# A nanobody against a dinitrogenase iron-molybdenum cofactor biosynthesis domain

The surface covered by this nanobody was a helical patch on a bacterial dinitrogenase iron-molybdenum cofactor biosynthesis domain-containing protein, where aromatic side chains lay among charged ones. Every structure and outcome described here was computed, and none was measured.

Target sequence: MTLHKIAIPILGEEIVPRFDLTTEVIILTTVNDSDIQDKKIIVLPRSSSDELCHTLLAQDINTLICGAIEDEYYEFLKWKKIKVFDGVSGAWASAFKRWQTQTLNPGDILFTRMVEGNFI

Starting nanobody sequence: EVQLVESGGGVVQPGGSLRLSCAASGSRSRVLEWYWYRQAAGIERELIATIDLVRLTKYVDSVKGRFTISRDNSENTMYLQMNSLRAEDTGLYYCAARLSDGGDPPLYWGQGTLVTVSS

Modelled complex:
Amino acid sequence: MTLHKIAIPILGEEIVPRFDLTTEVIILTTVNDSDIQDKKIIVLPRSSSDELCHTLLAQDINTLICGAIEDEYYEFLKWKKIKVFDGVSGAWASAFKRWQTQTLNPGDILFTRMVEGNFI
Amino acid sequence: EVQLVESGGGVVQPGGSLRLSCAASGSRSRVLEWYWYRQAAGIERELIATIDLVRLTKYVDSVKGRFTISRDNSENTMYLQMNSLRAEDTGLYYCAARLSDGGDPPLYWGQGTLVTVSS
Repeated sequence: MTLHKIAIPILGEEIVPRFDLTTEVIILTTVNDSDIQDKKIIVLPRSSSDELCHTLLAQDINTLICGAIEDEYYEFLKWKKIKVFDGVSGAWASAFKRWQTQTLNPGDILFTRMVEGNFI
Repeated sequence: EVQLVESGGGVVQPGGSLRLSCAASGSRSRVLEWYWYRQAAGIERELIATIDLVRLTKYVDSVKGRFTISRDNSENTMYLQMNSLRAEDTGLYYCAARLSDGGDPPLYWGQGTLVTVSS
């Protein structure tokens, strides 16, 4: 049984569009890649790619789900053995659910559009 | 081709200071982590300081408080400020770097710069 820690840079209910503009990160600790054991939000002292990377390493993050990320930070995190789903936009909860069901892909656009009370 | 070029070595009296530099050229790749090593005569090469992309640093105990590693990403250059130098700091100082290349990055080495601490 292994804990898996997922980090998602957020702004409210949405994934932050840019990694470097992150001020809050939600960290989800899961068991067997499905059940949430813990959920917490970390507020960064400033928005910067350096600060976010420092937080990800200090929190022993296994997977990052984020928006746009500069290539040098993507490669750094990959070298540190963090799995990165980049270019993801929309609700963070939707992205997490896709991760749980192994249907999340880099670049996924997870916004929904309402048409008379129905999703399209 | 990737080249690492050290500079700043020389002869200095005990208690003195030196600033070493290492510049990476021949690639647009980003340096993921920089390393300073040193080697005294008859001793194995020793890692003494590291700095990664997000400027997290590590030092061996023998240099903590005396040496400071830093990096300038715009110039693709790393530095080692060496203060309060002692005779036992004498040796050949090598820089090393891991560059981003989209895979398992190899470690690149400089040729070394000599530091001599003597009266």

Residues are numbered sequentially along each chain, without an antibody numbering scheme. In the starting model, the nanobody's CDR2 loop covered target Asp50, Cys53, His54, Glu72, Tyr73 and Phe76. CDR1 met target Glu72, Phe76 and Trp79, while CDR3 reached target Glu75 and Trp79. Each design was compared with its parent sequence, the best one up to that point.

## 1. p.Arg98Lys and p.Ser100His

The CDR3 mutations p.Arg98Lys and p.Ser100His were predicted to be strongly deleterious. Binder Arg98 had rested against target Trp79, and binder Ser100 against target Glu75. The mutant could not be placed reliably, so neither substitution could be singled out.

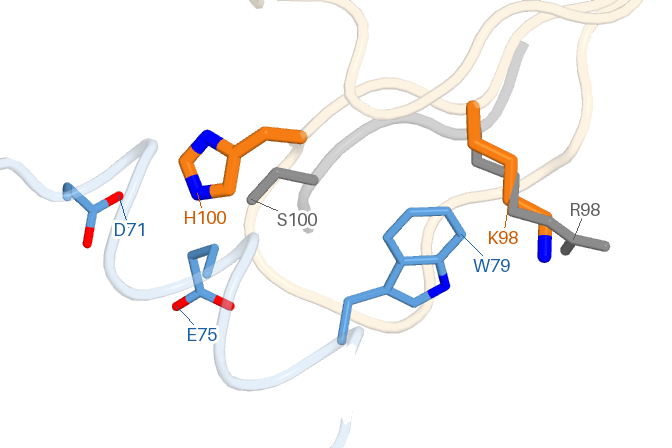
Binder p.Arg98Lys and p.Ser100His near target Asp71, Glu75 and Trp79, with old side chains gray, new ones orange and target residues blue. These views use one predicted model apiece and draw its polar contacts as dashes; the text goes by what most predictions agree on, which may be fewer bonds.

## 2. p.Leu56Phe and p.Arg98Asn

Pairing p.Leu56Phe in CDR2 with p.Arg98Asn was predicted to be deleterious. The new side chains kept their respective target partners, His54 and Trp79. Binder Glu33 and Asp52 gained salt bridges to target Lys80, but binder Val54 lost target Tyr73 and binder Ser100 lost target Glu75. The lost packing may have outweighed the new charge pairs.

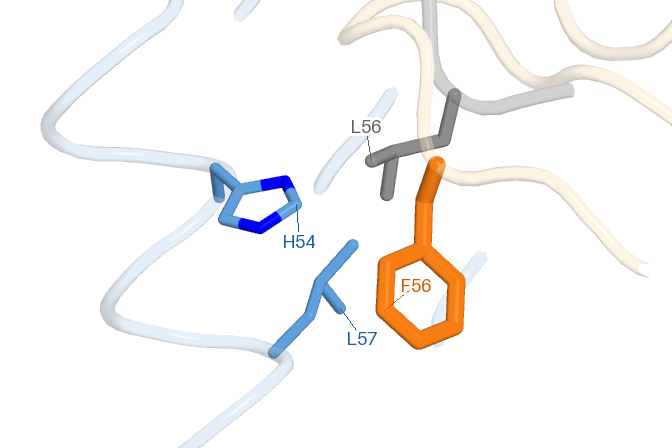
Binder p.Leu56Phe beside target His54 and Leu57.

## 3. p.Leu32Val

On its own, p.Leu32Val in CDR1 was predicted to be strongly deleterious. Binder Leu32 had touched both Phe76 and Trp79 of the target, and with valine no dependable binding mode emerged. The shorter side chain probably could not span the two rings.

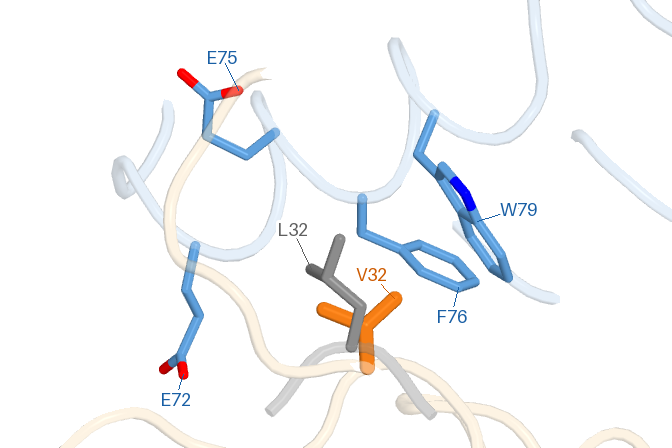
Binder p.Leu32Val with target Glu72, Glu75, Phe76 and Trp79.

## 4. p.Leu53Met and p.Leu56Ser

The prediction for p.Leu53Met with p.Leu56Ser, both in CDR2, was neutral, and the parent sequence stayed. Methionine, also hydrophobic, preserved leucine's contacts with target Glu72, Tyr73 and Phe76. Binder Ser56 only grazed target His54, and binder Val54 lost target Tyr73. Close packing at binder position 56 therefore looked dispensable.

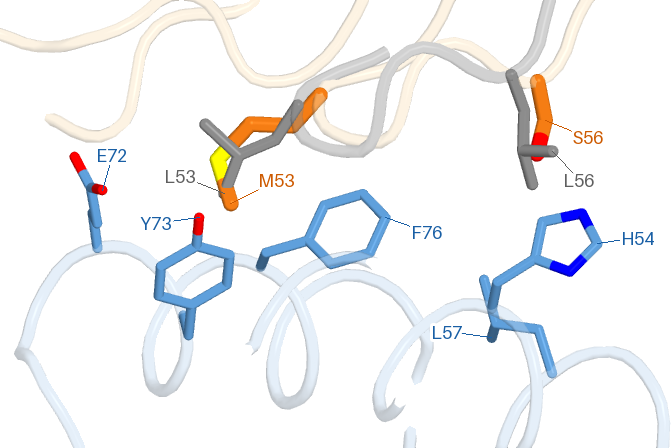
Binder p.Leu53Met and p.Leu56Ser with target His54, Glu72, Tyr73 and Phe76.

## 5. p.Val54Ala and p.Ser100Thr

Together, p.Val54Ala in CDR2 and p.Ser100Thr were predicted to be neutral and were not kept. Binder Ala54 retained target Cys53 and Phe76, gave up Asp50 and Tyr73, and picked up His54. Binder Thr100 reached target Glu72 as well as Glu75, and binder Asp52 formed a salt bridge with target Lys80. Gains and losses may have cancelled.

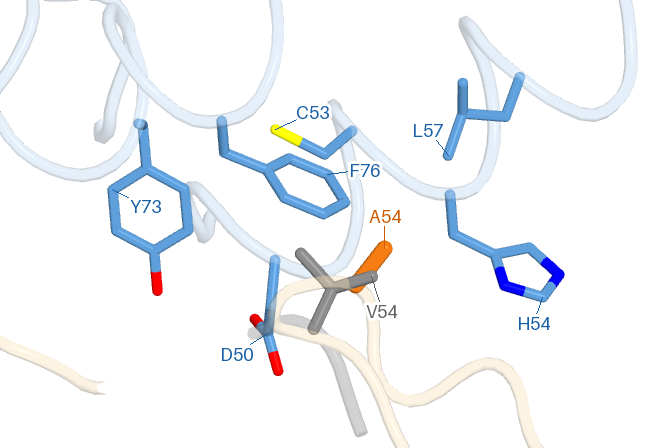
Binder p.Val54Ala among target Asp50, Cys53, His54, Tyr73 and Phe76.

## 6. p.Leu53Asn and p.Gly102Lys

Combining p.Leu53Asn with p.Gly102Lys in CDR3 was predicted to be strongly deleterious, leaving no trustworthy model of the complex. Binder Leu53 had lain against target Glu72, Tyr73 and Phe76, whereas binder Gly102 had scarcely reached target Glu75. A polar amide plausibly suited the aromatic surface poorly, although replacing glycine could also have strained CDR3.

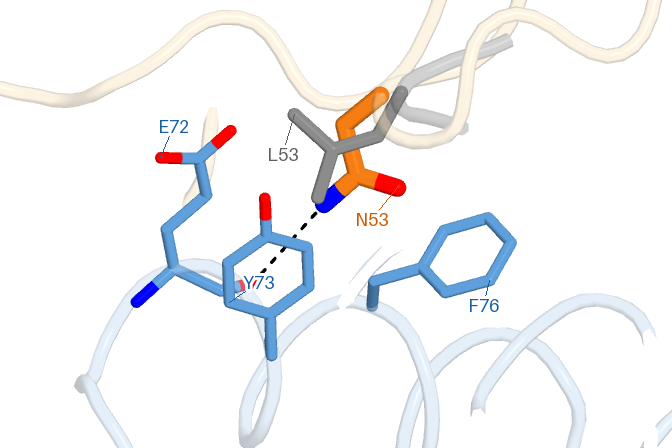
Binder p.Leu53Asn facing target Glu72, Tyr73 and Phe76.

## 7. p.Asp52Lys and p.Leu56Trp

The CDR2 pair p.Asp52Lys and p.Leu56Trp was predicted to be strongly deleterious. Binder Asp52 had contacted target Phe76, and binder Leu56 target His54, but the mutant's placement was uncertain. Either a positive charge near target Lys80 or the bulk of tryptophan could have been responsible.

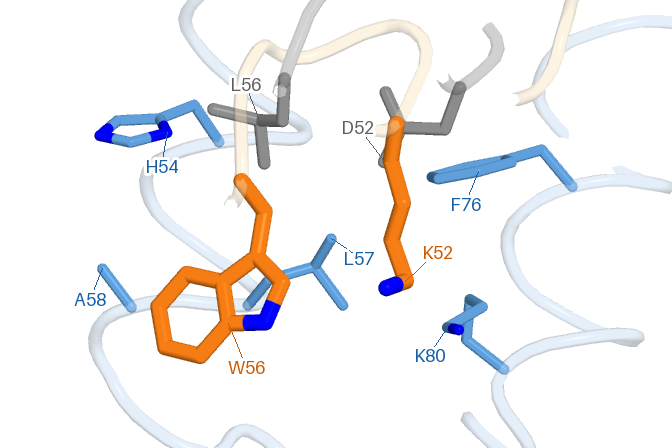
Binder p.Asp52Lys and p.Leu56Trp with target His54, Leu57, Phe76 and Lys80.

## 8. p.Val54Ile

The single mutation p.Val54Ile was predicted to be beneficial and entered the parent sequence. Isoleucine kept valine's contacts with target Asp50, Cys53, Tyr73 and Phe76 and added target His54. Its extra carbon probably filled this largely hydrophobic niche more completely while preserving the branched shape.

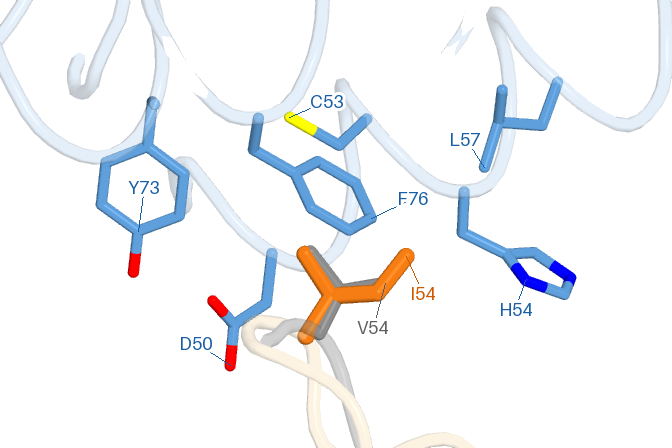
Binder p.Val54Ile among target Asp50, Cys53, His54, Tyr73 and Phe76.

## 9. p.Ile54Asn

At the same position, p.Ile54Asn was predicted to be strongly deleterious. Isoleucine had sat among target Asp50, Cys53, His54, Tyr73 and Phe76, and asparagine gave no convincing complex. Since the two are similar in size, polarity was the likelier problem: burying an amide is costly without suitable hydrogen-bond partners.

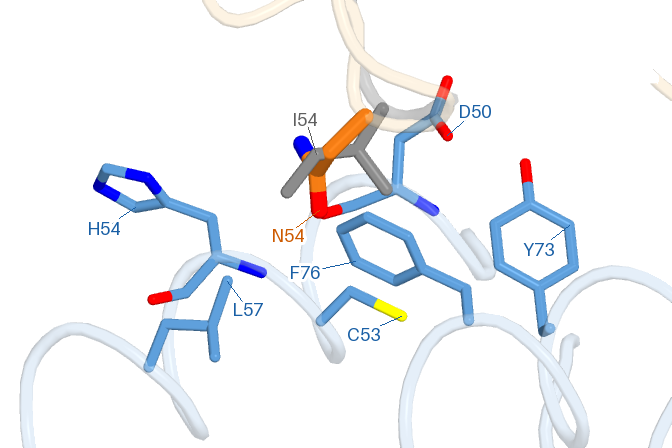
Binder p.Ile54Asn with target Asp50, Cys53, His54, Tyr73 and Phe76.

## 10. p.Ile54Lys

For p.Ile54Lys, the predicted effect was strongly deleterious. No reliable arrangement replaced isoleucine's fit against target Cys53, Tyr73, Phe76 and their neighbours. Although target Asp50 offered an opposite charge nearby, the niche apparently could not accommodate a long, charged side chain.

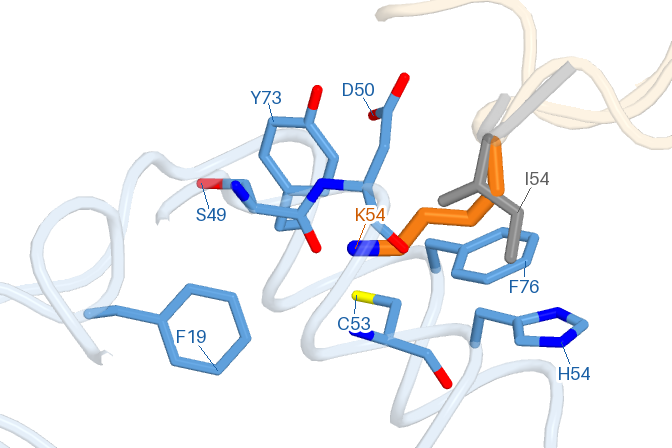
Binder p.Ile54Lys, laid onto the parent's pose, with target Asp50, Cys53, His54, Tyr73 and Phe76.

## 11. p.Asp52Leu and p.Ser100His

The design carrying p.Asp52Leu and p.Ser100His was predicted to be strongly deleterious. The original residues had touched target Phe76 and Glu75, respectively, and the new contacts could not be established. Binder His100 had also appeared in design 1, and binder Asp52 had been replaced in design 7, so both changes remained suspect.

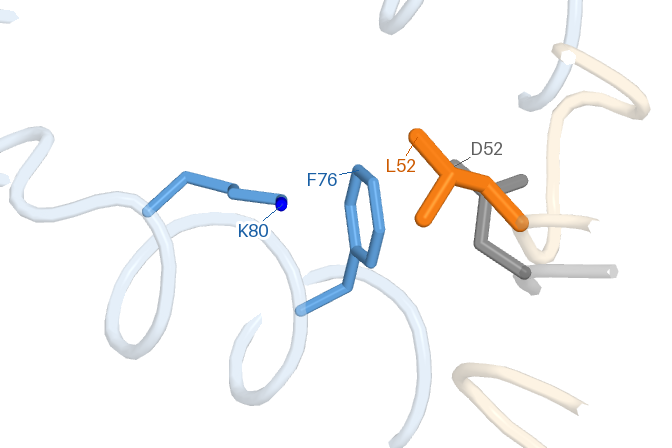
Binder p.Asp52Leu near target Phe76 and Lys80.

## 12. p.Arg30His and p.Ile54Asn

Introducing p.Arg30His in CDR1 alongside p.Ile54Asn was predicted to be strongly deleterious. Binder His30 still touched target Glu72 and hydrogen-bonded to target Asp71, but lacked arginine's salt bridge to Glu72. Binder Asn54 stayed against target Asp50, Cys53 and His54, with a backbone hydrogen bond to the last, yet lost Tyr73 and Phe76. Given design 9, leaving those rings was probably the main cost.

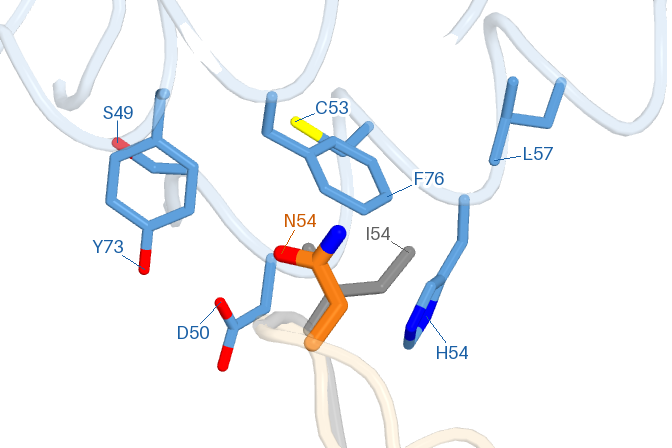
Binder p.Ile54Asn near target Ser49, Asp50, Cys53, His54, Tyr73 and Phe76.

## 13. p.Leu53Val

By itself, p.Leu53Val was predicted to be deleterious. Valine still met target Glu72, Tyr73 and Phe76. Binder Arg30 lost its salt bridge to target Glu72, while binder Asn73 gained a hydrogen bond to that glutamate and binder Asp104 a salt bridge to target Lys81. These exchanges did not clearly explain the result, though the shorter side chain may have fitted less snugly.

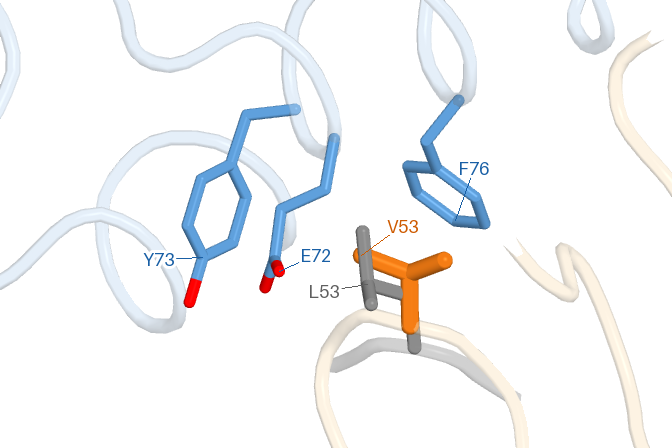
Binder p.Leu53Val beside target Glu72, Tyr73 and Phe76.

## 14. p.Glu33Tyr and p.Arg98Tyr

The combination of p.Glu33Tyr in CDR1 and p.Arg98Tyr was predicted to be strongly deleterious. Both original side chains had leaned on target Trp79, and the mutant found no well-defined position. Two added rings may have crowded the tryptophan or disturbed the nanobody's own loops.

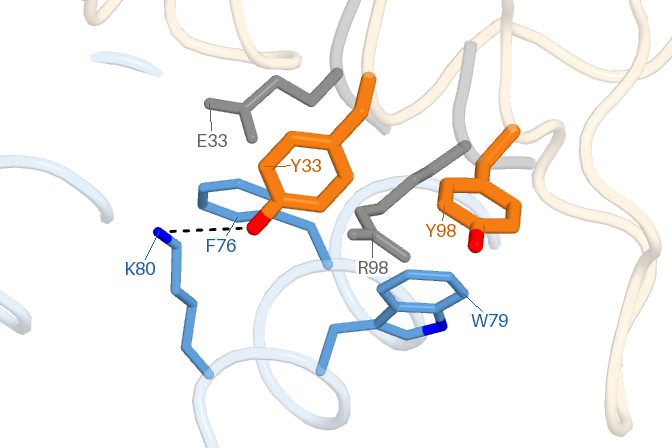
Binder p.Glu33Tyr and p.Arg98Tyr with target Phe76, Trp79 and Lys80.

## 15. p.Arg30Lys and p.Arg55Lys

Jointly, p.Arg30Lys and the CDR2 mutation p.Arg55Lys were predicted to be beneficial, and both were carried forward. Binder Lys55 preserved the salt bridge to target Asp50, while binder Lys30 remained against target Glu72 without arginine's salt bridge. The contacts did not account for the gain, and neither lysine was tested alone.

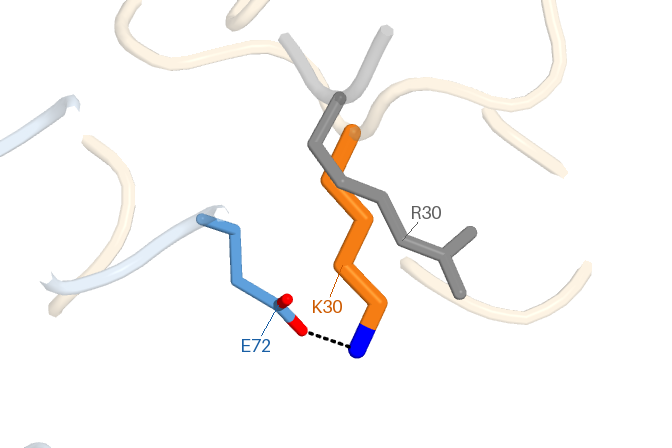
Binder p.Arg30Lys next to target Glu72.

## 16. p.Leu53Tyr and p.Leu56His

With p.Leu53Tyr and p.Leu56His, the predicted effect was strongly deleterious. Binder Tyr53 kept leucine's target partners, Glu72, Tyr73 and Phe76. However, binder His56 made no consistent contact where leucine had met target His54, and binder Lys55 lost its salt bridge to target Asp50. One or both rings may have displaced CDR2.

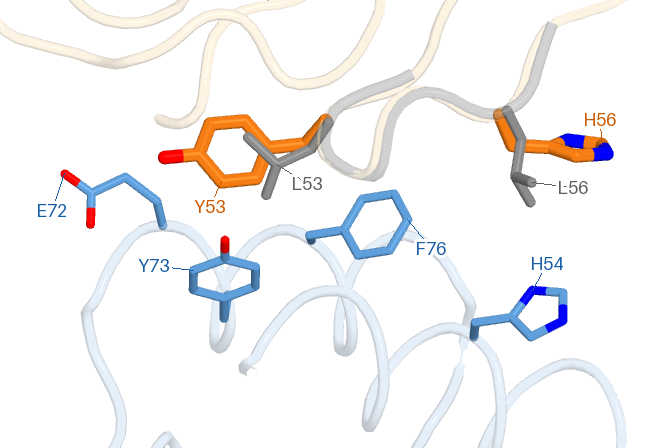
Binder p.Leu53Tyr and p.Leu56His with target His54, Glu72, Tyr73 and Phe76.

## 17. p.Leu56Thr and p.Arg98Thr

The mutations p.Leu56Thr and p.Arg98Thr were predicted to be beneficial together and joined the parent sequence. Binder Thr56 only brushed target His54, where leucine had lain closely, and binder Thr98 maintained the contact with target Trp79. Smaller side chains may have let the loops settle, but the contacts gave no clear reason and credit could not be divided.

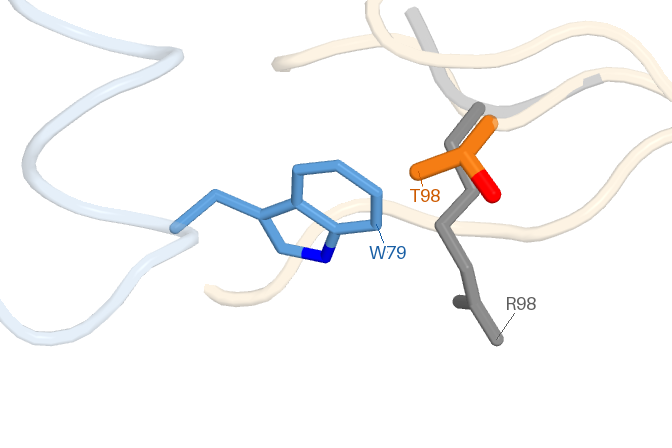
Binder p.Arg98Thr beside target Trp79.

## What the target wants from a binder

Design 17 was the best overall and was predicted to be far better than the start. It carried p.Arg30Lys, p.Val54Ile, p.Arg55Lys, p.Leu56Thr and p.Arg98Thr, and its interface was modelled with confidence.

Final nanobody sequence: EVQLVESGGGVVQPGGSLRLSCAASGSRSKVLEWYWYRQAAGIERELIATIDLIKTTKYVDSVKGRFTISRDNSENTMYLQMNSLRAEDTGLYYCAATLSDGGDPPLYWGQGTLVTVSS

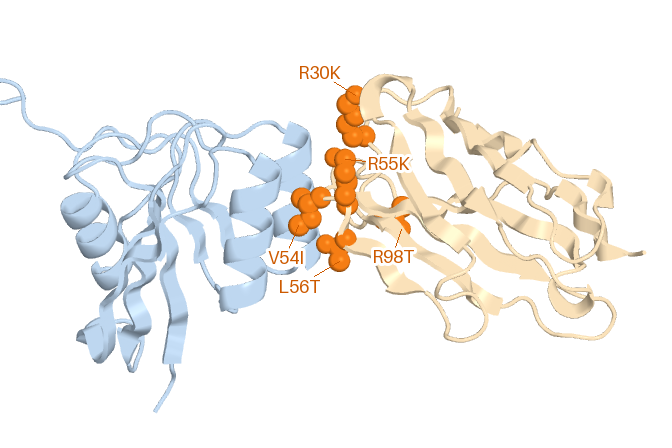
The final complex, with the target pale blue, the binder pale orange and side chains that differ from the start as orange spheres.

The predictions favored aliphatic side chains of the right reach against target Tyr73, Phe76 and Trp79. On the binder, that meant leucine at 32, leucine or perhaps methionine at 53, and isoleucine at 54, which in the final model also made a backbone hydrogen bond to target His54.

Around this core, they favored binder Lys55 paired with target Asp50, binder Lys30 beside target Glu72, and threonines at binder positions 56 and 98, although these were tested only in pairs. Binder Glu33 and Pro105 remained against target Trp79, binder Asp52 against target Phe76, and binder Ser100 against target Glu75.

The binder changes most clearly disfavored were shortening Leu32 or Leu53 to valine and putting asparagine or lysine at 54. Less certainly, because the evidence came from double mutants, the predictions also argued against replacing binder Asp52, placing asparagine at 53, or introducing aromatic rings at 33, 53, 56, 98 or 100.